# Side-chain substitutions in a minibinder against norbelladine synthase

Target, norbelladine synthase from Mesangiospermae: MKGSLSHELEVSLPADQLWQVYSTLRLAQLSAELLPTVISKVEVEEGDGGVGTLLRVTYALGIPGMKYHKERFVKIDHEKRLKEALFVEGGHLDLGFSSYLIRLEILEKGHNSSVIKSTVEYEVDEEHAANASFATTDPFMIIGGAVSEHLLQKKSNCSIMLL

Starting minibinder, 74 residues: SEEEEAQRALIQALFYRASWSLAYNQFKYGLSDERLAKMEEKLKKAFEKIGISAERAEEAAKEFFRARLKVASQ

The site is largely hydrophobic, combining target loop residues such as L35, V38, L61 and I63 with strand residue Y59 and helical residues such as L95, F134 and I142. The binder lays its first helix across this surface, while its third helix meets the loop around L61. All complexes are computed models, and the binding outcomes drawn from them are predictions, not measurements.

## Round 1: Y to V at position 16

Binder Y16, on the first helix, rests against target Y59 and M66. With valine the design is predicted to bind far better, and it becomes the best design so far. V16 keeps Y59 and reaches target L61, while binder Q12 moves from target G65 and M66 to K67. A compact aliphatic group probably fits beneath this loop more easily than a phenol ring.

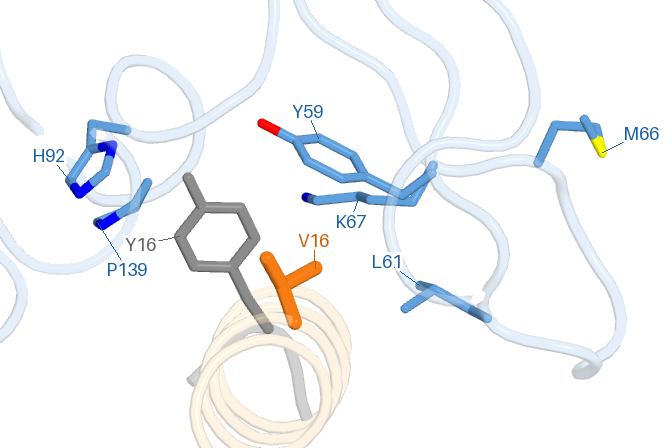
Y to V at position 16, with the old side chain gray, the new one orange and target residues, including Y59, L61 and M66, blue. Throughout, dashed lines are the polar contacts of just the one model drawn; the text goes by what most predictions agree on, which may be fewer bonds.

## Round 2: A to G at position 13

The methyl group of binder A13 sits against target L95 and F134. Its removal is predicted to be severely damaging, so alanine stays. The variant cannot be placed reliably on the target. Glycine may both leave a hydrophobic gap and loosen the first helix.

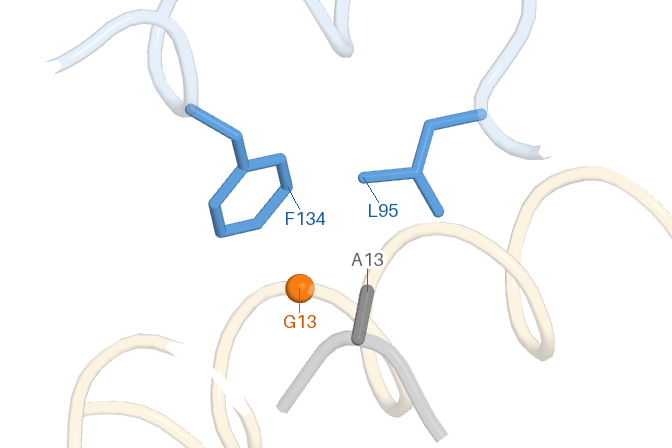
A to G at position 13, beside target L95 and F134.

## Round 3: V to L at position 16

Binder V16 touches target Y59 and L61. Leucine is predicted to be tolerated without clear benefit, and valine is retained. L16 contacts only Y59, and binder F15 loses target I63. The position appears to accept either aliphatic shape more readily than tyrosine.

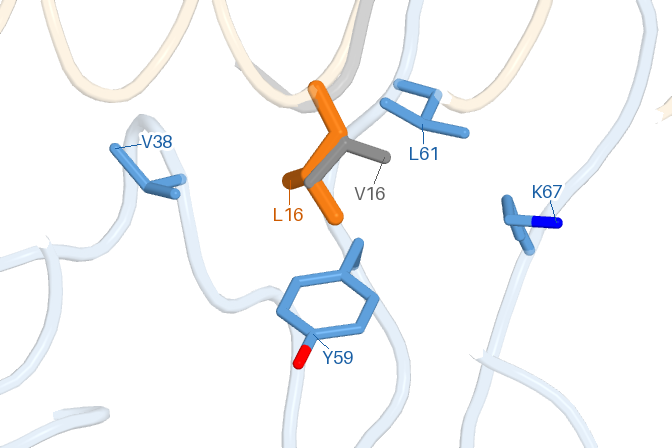
V to L at position 16, near target V38, Y59, L61 and K67.

## Round 4: S to I at position 19

In the best design so far, binder S19 lies against target V38. The isoleucine variant is predicted to bind much worse and is dropped. I19 meets target I63 instead, and the binder shifts: its R17 forms a salt bridge with target D138, but its L10 and A13 leave target L95. The space near V38 may be too tight for a bulky, branched residue.

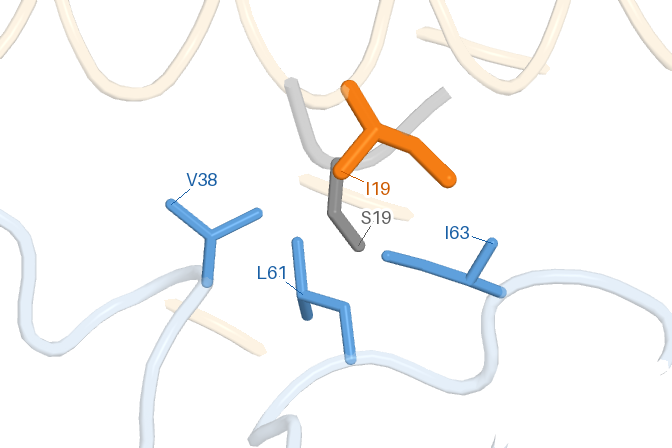
S to I at position 19, with target V38, L61 and I63.

## Round 5: A to G at position 13 and F to E at position 15

Binder A13 contacts target L95 and F134, and binder F15 covers target I63. Together the substitutions are predicted to be highly damaging, and neither is kept. In a shifted pose, G13 only grazes F134 and E15 lies against target P64. Glycine alone could explain the loss, given round 2, so the cost of placing a charge beside this nonpolar loop remains unknown.

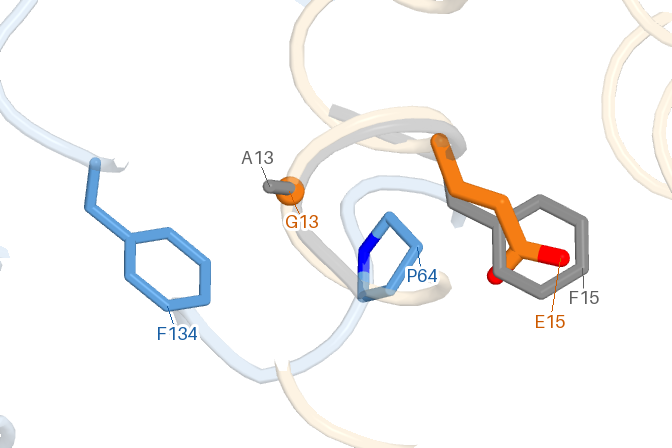
A to G at position 13 and F to E at position 15, with the old binder overlaid on the new pose near target P64 and F134.

## Round 6: L to K at position 10 and F to L at position 15

Binder L10 nestles against target L95 and F134, while binder F15 meets target I63. Predicted binding is much worse, and both substitutions are discarded. K10 merely brushes target L95 and N131, and L15 has no stable partner. Lost hydrophobic contact probably outweighs a new salt bridge from binder K28 to target E149, though neither substitution can be blamed individually.

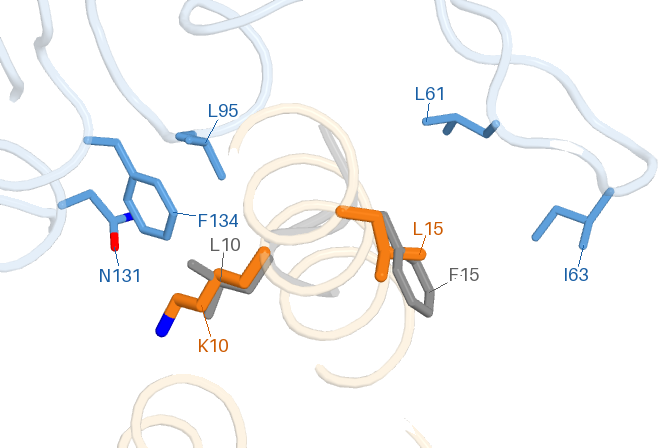
L to K at position 10 and F to L at position 15, near target I63, L95, N131 and F134.

## Round 7: F to I at position 15 and R to P at position 68

Binder F15 touches target I63. On the third helix, binder R68 leans on target L61 and hydrogen-bonds to the backbone of A60 and L61. The pair is predicted to be advantageous and is carried forward. I15 contacts target L61 and G62, and P68 keeps L61 without the hydrogen bonds. Binder R8 and I11 now reach target I63, with R8 also meeting M66, suggesting that the loop settles more closely along the first helix.

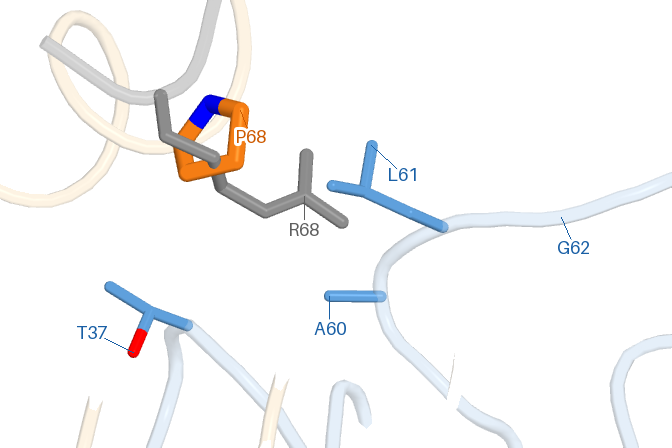
R to P at position 68, beside target T37, A60, L61 and G62.

## Round 8: P to R at position 68

Binder P68 contacts target L61. With arginine restored, the design is predicted to bind better still and becomes the best design so far. R68 touches target T37 as well as L61, and removing proline probably relieves strain in the helix. This design differs from that of round 1 only at position 15, which isolates I15 as a predicted gain.

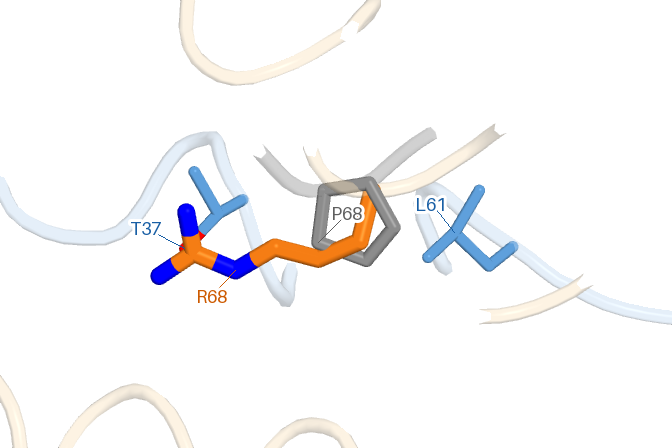
P to R at position 68, with target T37 and L61.

## Round 9: I to V at position 11 and A to G at position 23

Binder I11 lies against target I63, whereas binder A23 skims target L35 and V38. Shortening both is predicted to be very damaging, and the variant is set aside. V11 has no consistent contact, G23 stays marginal, and the pose moves, separating binder R8 from target I63 and M66. Reduced reach at position 11, a more flexible helix at position 23, or both could be responsible.

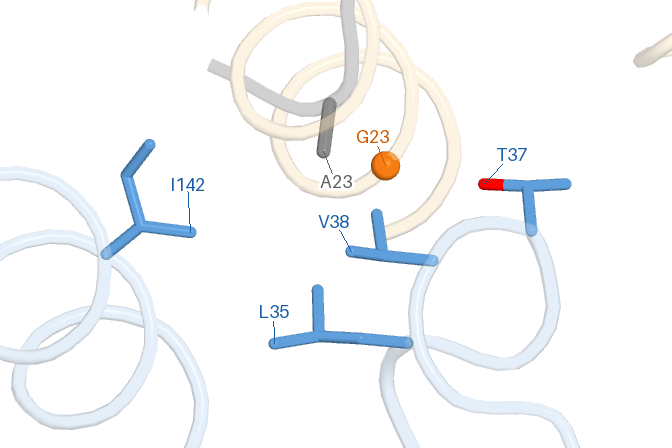
A to G at position 23, near target L35, T37, V38 and I142.

## Round 10: W to F at position 20

Binder W20 sits among target L35, V38, I39, P139, I142 and I143. The phenylalanine variant is predicted to bind far worse, so tryptophan remains. No dependable bound arrangement emerges. The smaller ring probably cannot span this hydrophobic pocket between loop and helix as the indole does.

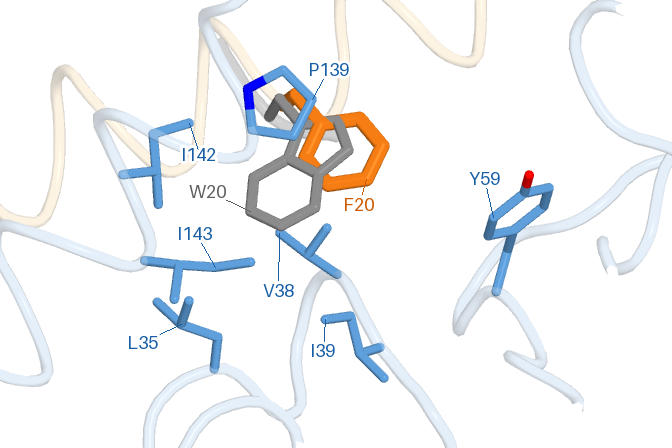
W to F at position 20, among target residues including L35, V38, I39, P139, I142 and I143.

## Round 11: I to L at position 15

Binder I15 adjoins target L61 and G62. Its isomer is predicted to be strongly damaging and is not adopted. L15 touches L61 and I63, while binder R8 and I11 lose their hold on that loop, despite gains elsewhere. Like phenylalanine, leucine engages target I63 itself, which may keep that residue from settling against R8 and I11.

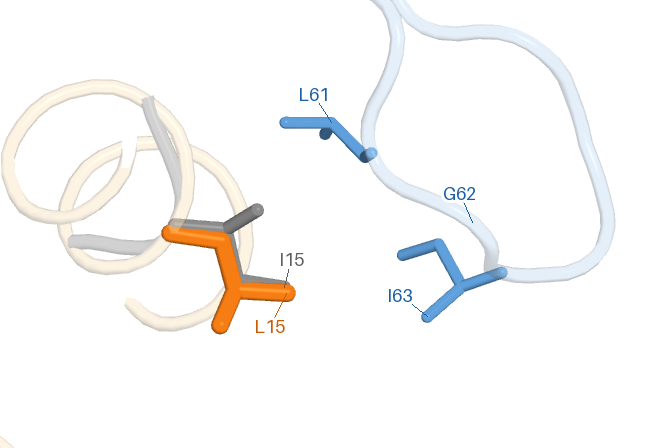
I to L at position 15, beside target L61, G62 and I63.

## Round 12: A to L at position 9

Binder A9, early in the first helix, contacts target D94. With leucine the design is predicted to bind much worse, and alanine is kept. L9 still meets D94, but the loop contacts of binder R8 and I11 disappear. A large nonpolar group is a poor partner for a carboxylate and may also crowd this end of the interface.

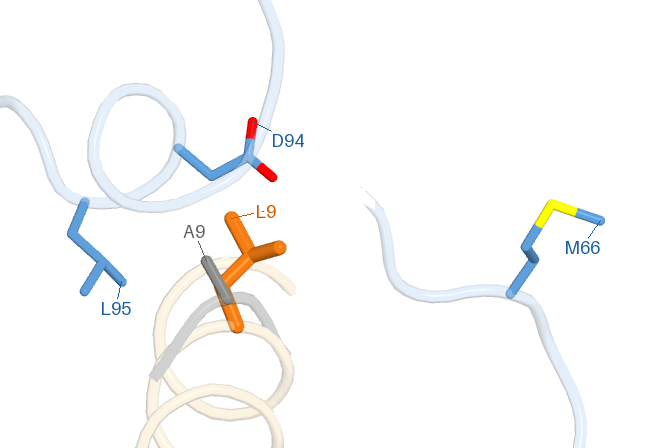
A to L at position 9, with target M66, D94 and L95.

## Round 13: V to Q at position 71

Near the end of the third helix, binder V71 rests on target T37. Glutamine is predicted to be highly damaging, so valine stays. Q71 hardly reaches T37, although binder R68 gains a hydrogen bond to that residue's backbone. A flexible polar side chain seems unable to replace valine's compact nonpolar contact.

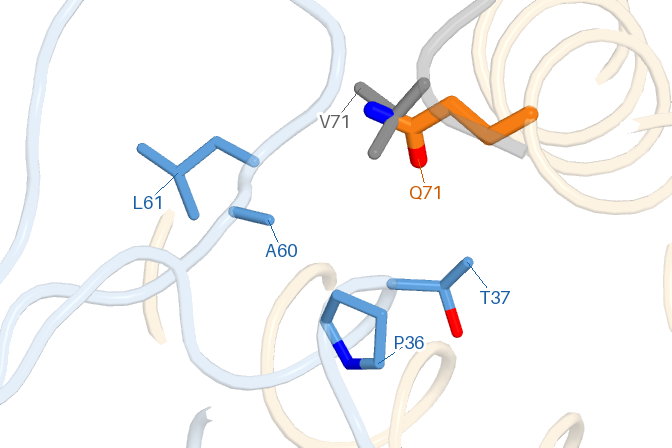
V to Q at position 71, near target P36, T37, A60 and L61.

## Round 14: F to P at position 64 and V to L at position 71

Binder F64 and V71 contact target L61 and T37, respectively. The double variant is predicted to bind far worse and is dropped. L71 maintains contact with T37, while P64 only brushes L61. Losing the aromatic ring and putting proline in the third helix is a plausible cause, but a contribution from leucine cannot be excluded.

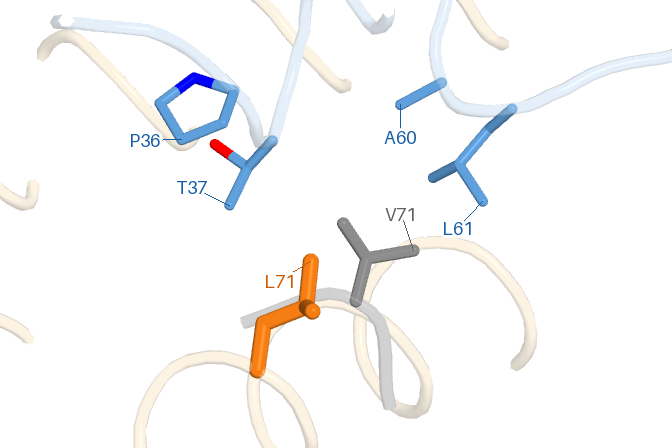
V to L at position 71, near target P36, T37, A60 and L61.

## Round 15: F to L at position 27 and R to S at position 68

Binder F27 lies against target E149, and binder R68 against target T37 and L61. These substitutions are predicted to be tolerated, leaving the best design so far unchanged. L27 grazes target L35 and I142, S68 makes only faint contact with T37 and L61, and binder A67 picks up L61. Neither original side chain appears essential, which suggests that round 8 owes its predicted gain mainly to removing proline.

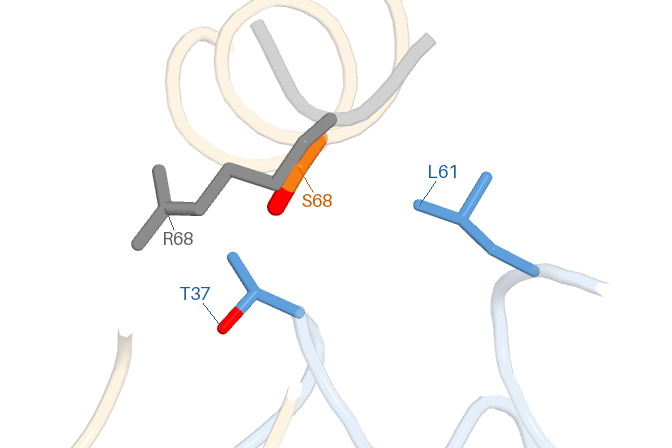
R to S at position 68, with target T37 and L61.

## Round 16: Q to R at position 12 and A to E at position 23

Binder Q12 touches target G62, M66 and K67 and hydrogen-bonds to the backbone of I63. Binder A23 lightly contacts target L35 and V38. The charged pair is predicted to bind much worse and is not retained. R12 forms a salt bridge with target D94 but sits near the positive K67, while E23 lies against L35 and V38 and hydrogen-bonds to target T37. Repulsion and the loss of loop contacts from binder positions 8, 11 and 12 may outweigh these new bonds, although the two substitutions cannot be separated.

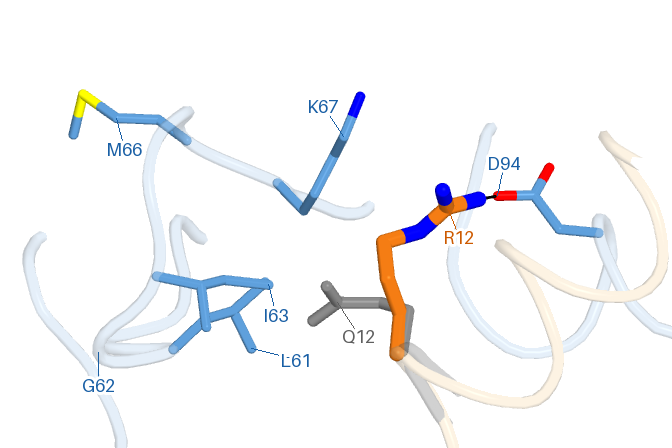
Q to R at position 12, among target residues including L61, I63, K67 and D94.

## The resulting design: F to I at position 15 and Y to V at position 16

The best design overall comes from round 8. It is predicted to bind far better than the start, and its interface is modelled with confidence.

Final sequence: SEEEEAQRALIQALIVRASWSLAYNQFKYGLSDERLAKMEEKLKKAFEKIGISAERAEEAAKEFFRARLKVASQ

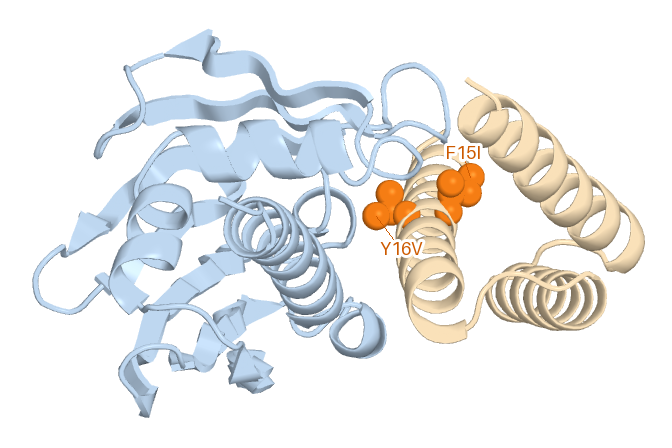
The whole final complex, with the target pale blue, the binder pale orange and the side chains that differ from the start as orange spheres.

The predictions favor a first helix that fits hydrophobic side chains closely to the target. Binder W20 fills the pocket between target L35 and I142, while L10, A13 and L14 cover the target patch around F134. Position 16 suits valine or leucine against target Y59. Position 15 prefers isoleucine, apparently letting binder R8, I11 and Q12 engage the loop around target I63. On the third helix, F64 and V71 supply nonpolar contacts to target L61 and T37, whereas positions 27 and 68 seem more permissive.

The predictions disfavor large nonpolar residues at positions 9 and 19, glycine at 13, tyrosine at 16, a smaller ring at 20, glutamine at 71 and proline in the third helix. Added salt bridges do not rescue predicted binding in variants that give up hydrophobic fit.